Client: Which surface of the target does this binder cover?

Consultant: A largely helical, hydrophobic face, edged with charged residues, on a helix-turn-helix transcriptional regulator from Hamadaea. All structures and binding effects here are computed, not measured.

Client: The target sequence is: MAHDDCYGFVSDCRIRAVTELLSHTWDPVVLIALRPGPQRRSTLITAIGDISDKALTESLRRLTDRGLVTRTSESTARNVEYRLTPVGASLVQGPLATIGQWAMDHGDELLEPAAA

The starting design, a 92-residue minibinder, is: SGLSAEEIERRALRAAASFLRKLESAPSDEEAAAAMAELYKNVEKVMKAIDSNDDLSDEEKRELKASVLFIFGFLFLAFLRVILRRRRSSSS

Co-folded model of the target and the binder:
């Protein structure tokens, strides 16, 4: 299928993976919480505040499956940590800040009812 | 006495989490939009606090702003996703 098989620019699997982040509202918050470096689950829950354990577990699984996050178990299995992969770090540093800036510049226009 | 870079980022994360809870529980597009308007105000306050903080280097300010804008951009797109999903559910 041209839409889903990495054929052409619009159907690129990388583009689709990024747009699927829109379907999982906690994923970008978890990505940013990992920006300072490796974190344990308990630390992520505390840093984010209002995320449930289930929501965090599901978010970490999705982000790991997509190659944006990886588990780090360097010396012991007891201290499993999560961190951004190089691709995940690039995403956090790159194009989505541009979307944020656009929304800061124009977002009031979208949130206010159109004048009659 | 400005806030450290770590404290600023934590406040941005907490504001984002608060918004997501409100967005996920909003019963209407109007309540979702109100949550988004509140997020805009909080992000503006954070951005101004970063700019006016004399304890942060120019590089630290840029990095914090990029982090805040990243979160905000995603939350804006998440907001649009919620609204579009509701519109599709209501059409025949």
């Amino acid at each position: 299928m041209a839409h889903d098989d990495c054929y052409g620019f619009v159907s690129d699997c990388r583009i689709r993976a990024v747009t699927e982040l829109l379907s999982h509202t906690w994923d970008p918050v978890v990505l940013i919480a990992l920006r300072p470096g490796p974190q344990r689950r308990s630390t992520l829950i505390t840093a984010i505040g209002d995320i449930s354990d289930k929501a965090l577990t599901e978010s970490l699984r999705r982000l790991t499956d997509r190659g944006l996050v990886t588990r780090t178990s360097e010396s012991t299995a007891r201290n499993v940590e999560y961190r951004l992969t190089p691709v995940g770090a690039s995403l956090v540093q790159g194009p989505l800040a541009t979307i944020g800036q656009w929304a800061m510049d124009h977002g009031d226009e979208l949130l206010e009812p159109a004048a009659a | 006495s400005g806030l450290s870079a770590e404290e600023i980022e934590r406040r941005a994360l907490r504001a984002a989490a608060s918004f997501l809870r409100k967005l996920e529980s909003a019963p209407s597009d109007e309540e979702a939009a109100a949550a988004m308007a509140e997020l805009y105000k909080n992000v503006e306050k954070v951005m101004k606090a970063i700019d006016s903080n004399d304890d942060l280097s120019d590089e630290e300010k840029r990095e914090l702003k990029a982090s805040v804008l990243f979160i905000f951009g995603f939350l804006f797109l998440a907001f649009l996703r919620v609204i579009l999903r509701r519109r599709r559910s209501s059409s025949s």

Binder A37, in helix 2, has no steady target contact. Does A37E compromise binding?

Consultant: No, predicted binding matches the start, which remains the working design. Glutamate finds no lasting partner either.

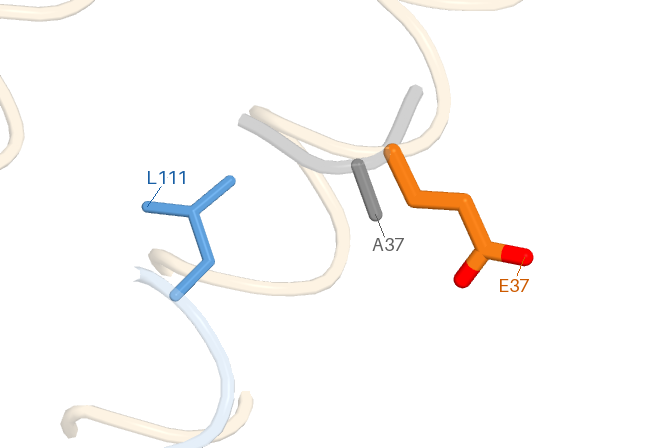
A37E near target L111, with the old side chain gray, the new one orange and target residues blue. Throughout, dashed lines are the polar contacts of just the one model drawn; the text counts only contacts that most of the models share.

Client: Binder L75, in helix 3, also lacks a steady contact. Is the L75P variant an improvement or a regression?

Consultant: Neither; it is predicted to perform on par and is not kept. Its placement on the target is uncertain, though, and proline can disrupt helices, so treat that tie cautiously.

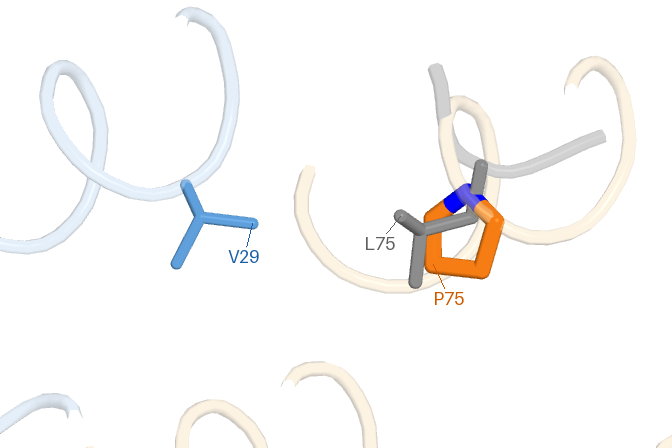
L75P, shown with target V29.

Client: I71, in helix 3, rests against target I32. Would I71L make binding worse or better?

Consultant: Better, by prediction, so it enters the working design. Leucine keeps target I32 and adds V29. Branching farther from the backbone probably suits this hydrophobic patch.

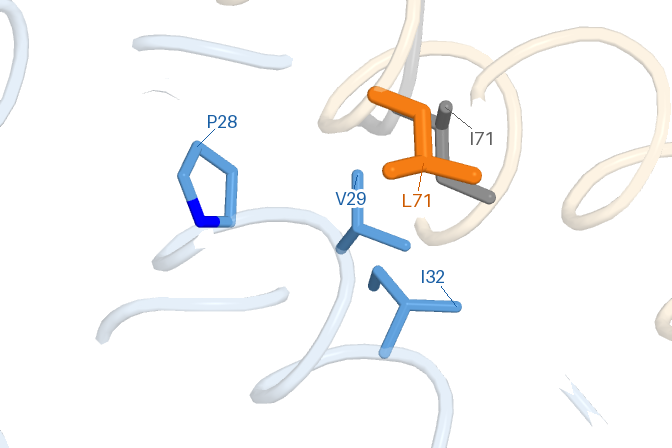
I71L beside target P28, V29 and I32.

Client: A16, in helix 1, grazes target V29, while F74, in helix 3, contacts target L21, L22, P28 and L96. What would you expect A16V/F74A to do to binding?

Consultant: Probably weaken it, so both are dropped. V16 still only grazes target V29, and A74 retains just P28. Lost aromatic packing is the likely cause, although this variant does not separate the substitutions.

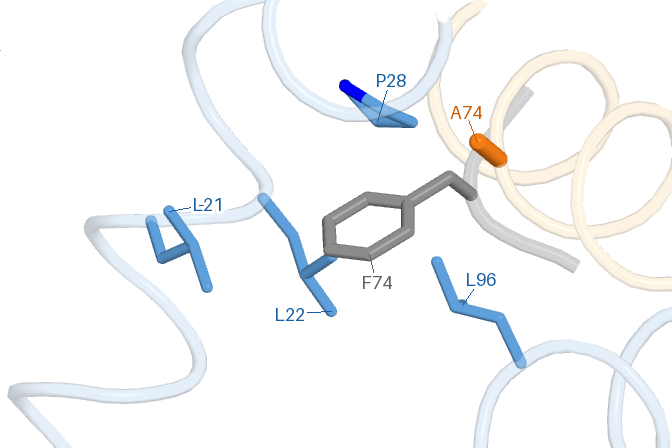
F74A with target L21, L22, P28 and L96.

Client: L20, in helix 1, lies against target T25 and W26. Should L20Q go into affinity maturation?

Consultant: No; it is predicted to undermine binding severely, and no reliable bound arrangement emerges. A polar amide may be a poor replacement for leucine against tryptophan.

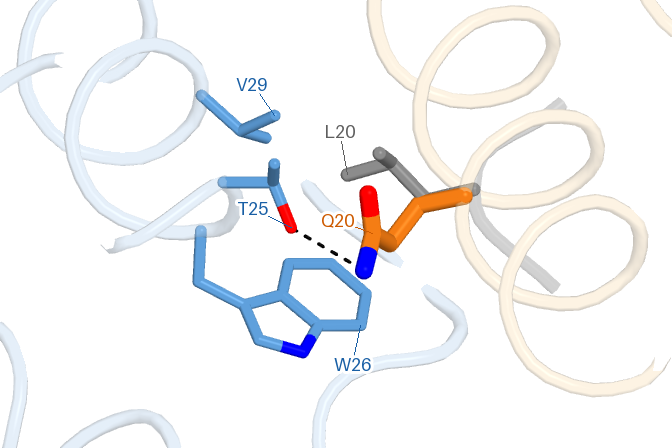
L20Q near target T25, W26 and V29.

Client: M36, in helix 2, touches target L111. Does M36F make this a weaker binder?

Consultant: Not weaker, just equivalent in the prediction, so methionine stays. Phenylalanine meets the same leucine, suggesting that either hydrophobic side chain serves.

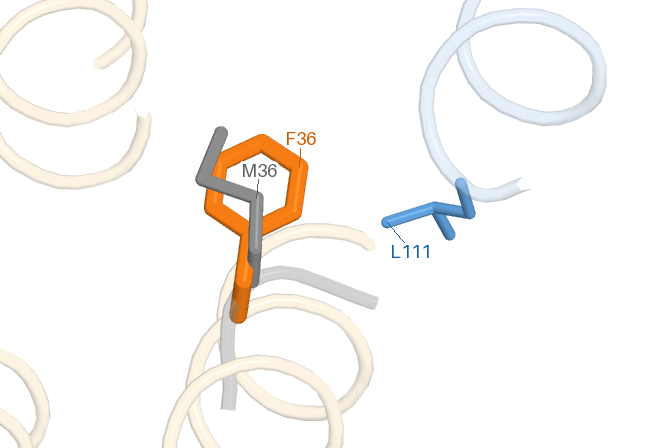
M36F beside target L111.

Client: Back to binder F74, among target L21, L22, P28 and L96. Does F74Y compromise binding?

Consultant: No, it is a predicted improvement and is carried forward. Tyrosine packs against target L22, T25 and P28 and hydrogen-bonds to the T25 backbone. The ring plausibly preserves useful packing while the hydroxyl adds a polar anchor.

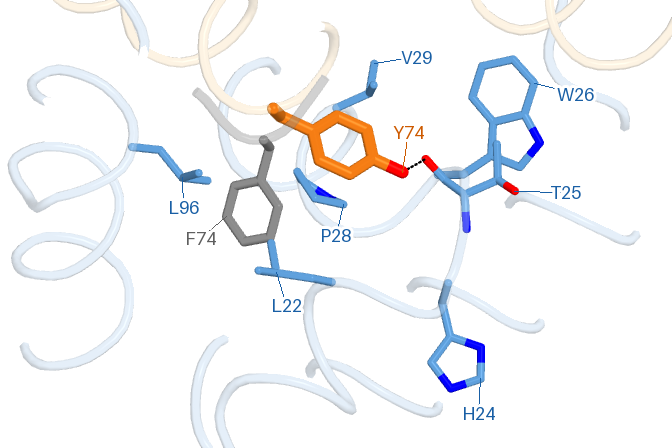
F74Y amid target residues including L22, T25 and P28.

Client: R14, in helix 1, hydrogen-bonds to the target's T46 backbone. Y40, in helix 2, bonds to the target's A103 backbone and touches A103, M104, G107 and L111. Is R14K/Y40F an improvement or a regression?

Consultant: A predicted regression, so neither is kept. K14 preserves its bond, whereas F40 loses its own and touches only target A103 and M104. That may implicate the missing hydroxyl, but neither substitution is isolated.

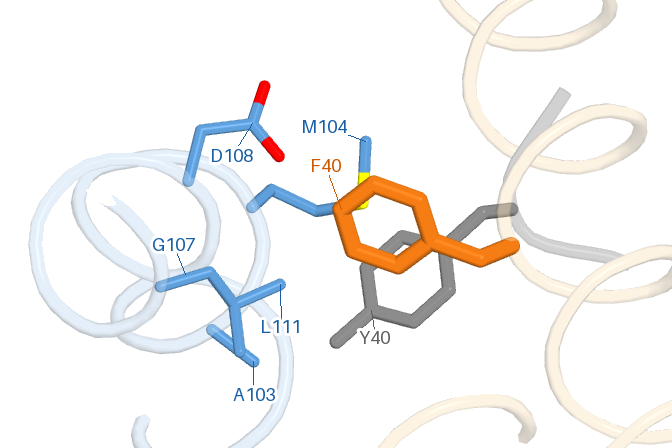
Y40F with target A103, M104, G107, D108 and L111.

Client: Binder Y40 therefore keeps those contacts, and F76, in helix 3, touches target L110. Would Y40F/F76P make binding worse or better?

Consultant: Worse, as modelled, so the working design stands. F40 touches only target L111, and P76 has no lasting partner. Lost contacts and a proline-strained helix could both contribute.

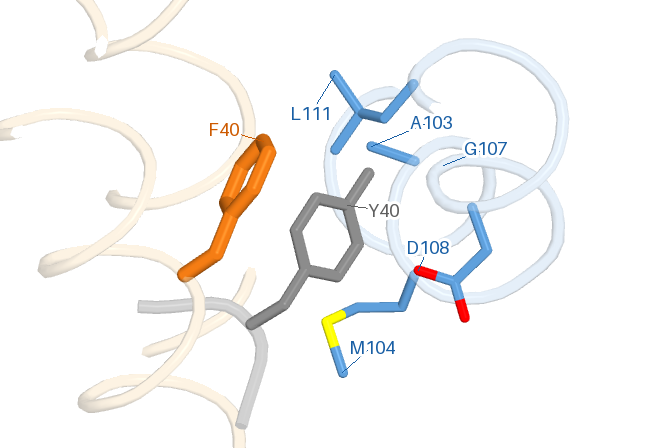
Y40F, from Y40F/F76P, with target A103, M104, G107, D108 and L111.

Client: Binder L20 still sits against target T25 and W26. What would you expect from L20Y?

Consultant: Much weaker predicted binding, so leucine stays. The complex is too uncertain to read contacts from. Since glutamine also fares badly, the site probably prefers a compact, nonpolar side chain.

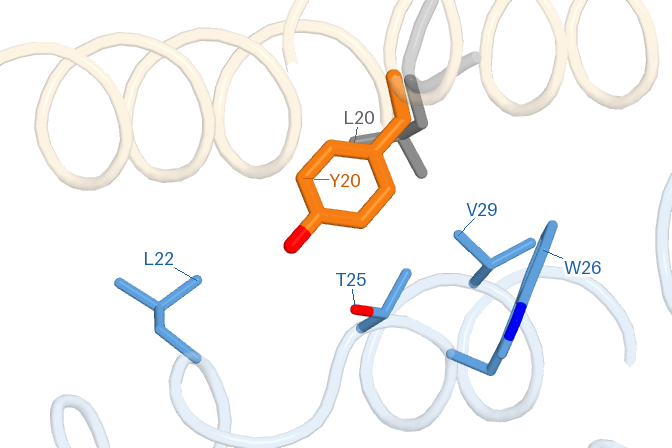
L20Y near target L22, T25, W26 and V29.

Client: Binder L71 spans target V29 and I32. Should L71M go into affinity maturation?

Consultant: No; predicted binding falls sharply, and the binder cannot be placed with confidence. Methionine is hydrophobic too, so its longer, flexible, unbranched shape may be the problem.

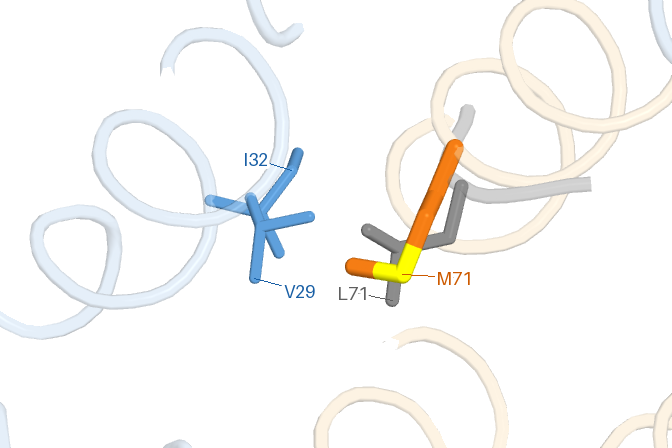
L71M with target V29 and I32.

Client: E9, in helix 1, forms a salt bridge with target R35, and S67, in helix 3, hydrogen-bonds to that arginine. Does E9H/S67D make a weaker binder?

Consultant: Not weaker; far stronger, in fact, by prediction, and both join the working design. H9 hydrogen-bonds to the target's I32 backbone and packs against I32, A33 and P36. D67 touches target I32 and R35 and forms a salt bridge with the latter. Aspartate seemingly takes over the charge pairing while histidine adds packing, but their shares of the gain are unknown.

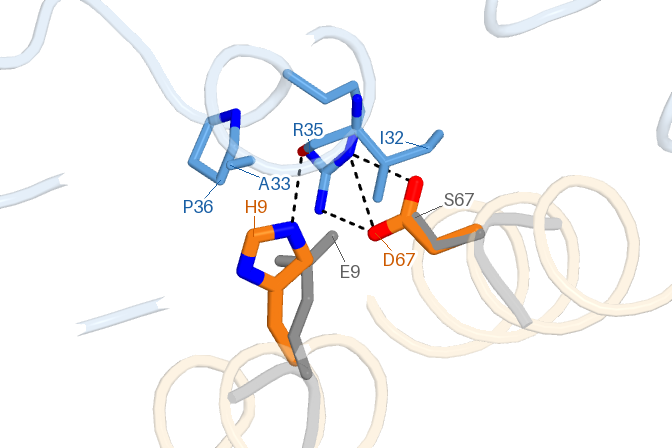
E9H/S67D with target I32, A33, R35 and P36.

Client: Binder A37 still has no steady partner. Does A37R compromise binding?

Consultant: No, it is predicted to match the working design and is left out. Arginine reaches target L111 and hydrogen-bonds to its backbone. These contacts do not explain the lack of gain.

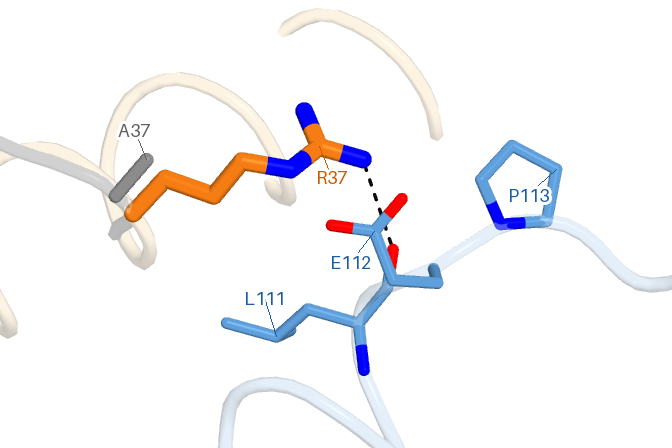
A37R near target L111, E112 and P113.

Client: Binder Y40 now touches only target M104, as does its helix 2 neighbour V43. Is Y40F/V43T an improvement or a regression?

Consultant: Neither; computed binding is on par, and the pair is not adopted. Both residues retain target M104, and F40 adds G107. Y40 has no hydrogen bond to lose in this working design, which may explain the contrast with the earlier Y40F variants, though the accompanying substitutions differ too.

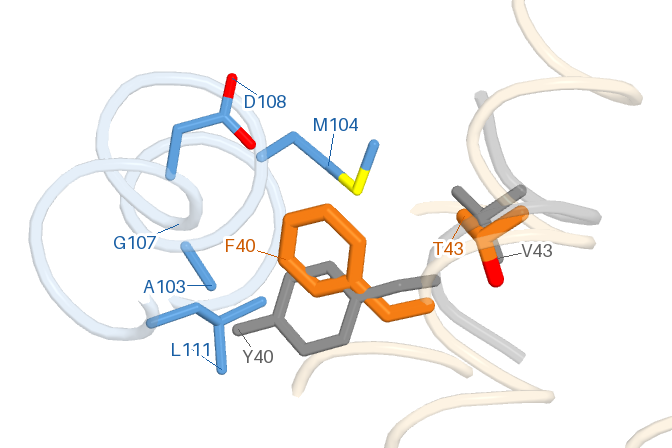
Y40F/V43T with target A103, M104, G107, D108 and L111.

Client: In helix 3, F70 nestles among target P28, I32, V92, L96 and A97, and L77 meets target I99. Would F70Y/L77V make binding worse or better?

Consultant: Neither, in the prediction, so both are left out. Y70 keeps most of that packing and hydrogen-bonds to the target's P28 backbone, while V77 only brushes target L96 and I99. A gain and a loss may cancel, or both may be unimportant.

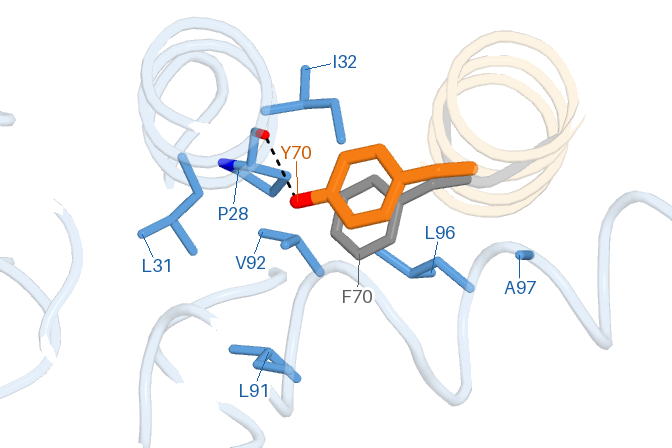
F70Y amid target residues including P28, I32, V92 and L96.

Client: Binder R14 bonds to the target's T46 backbone, and E44, in helix 2, touches target M104. What would you expect R14K/E44K to do to binding?

Consultant: Probably nothing, so the working design is unchanged. K14 keeps the backbone bond, and K44 keeps target M104 while adding salt bridges to D108 and E112. Competition from water may leave those bridges worth little.

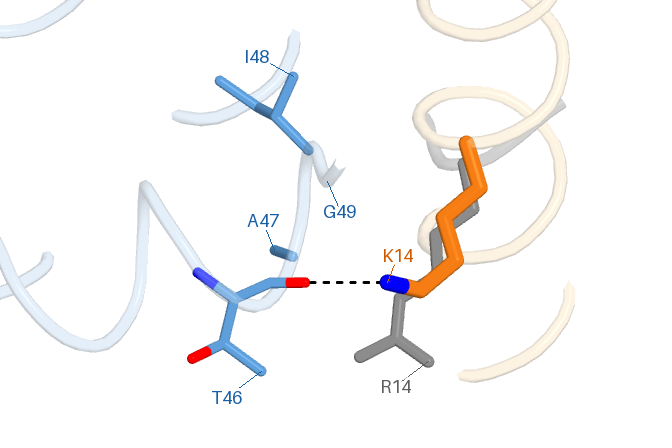
R14K beside target T46, A47, I48 and G49.

Client: Binder D67 touches target I32 and forms a salt bridge with R35. Does D67Q make a weaker binder?

Consultant: Yes, it is predicted to be weaker, so aspartate stays. Glutamine still touches both target residues but loses the salt bridge, suggesting that negative charge matters here.

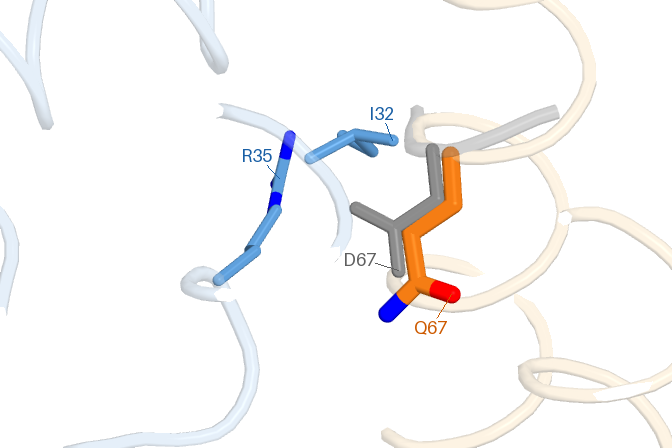
D67Q with target I32 and R35.

Client: Which design comes out best overall?

Consultant: The one carrying E9H/S67D/I71L/F74Y, predicted to bind far better than the start, with a confidently modelled interface. Its sequence is: SGLSAEEIHRRALRAAASFLRKLESAPSDEEAAAAMAELYKNVEKVMKAIDSNDDLSDEEKRELKADVLFLFGYLFLAFLRVILRRRRSSSS

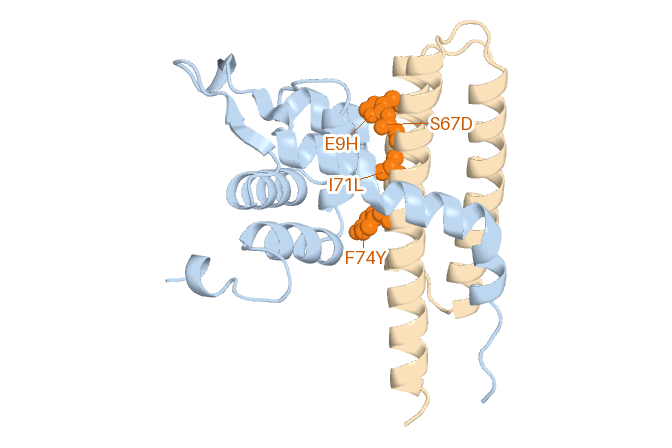
The final complex, with the target pale blue, the binder pale orange and the E9H/S67D/I71L/F74Y side chains as orange spheres.

Client: What does this target want from a binder?

Consultant: The predictions favor closely fitted hydrophobic side chains: leucine at binder position 20 against target T25 and W26, and leucine at 71 across target V29 and I32. At binder position 74 they favor tyrosine, which combines ring packing with a hydrogen bond to the target backbone. Around target R35, they favor aspartate at binder position 67 together with histidine at 9. Binder F70, F72, F76 and L77 supply further packing along helix 3, though their individual contributions are not isolated.

They argue against glutamine or tyrosine at binder position 20, methionine at 71, removing the charge at 67 and, less certainly, alanine at 74 or proline at 76. Extra polar contacts from helix 2 to the target's C-terminal end bring no predicted gain in these variants.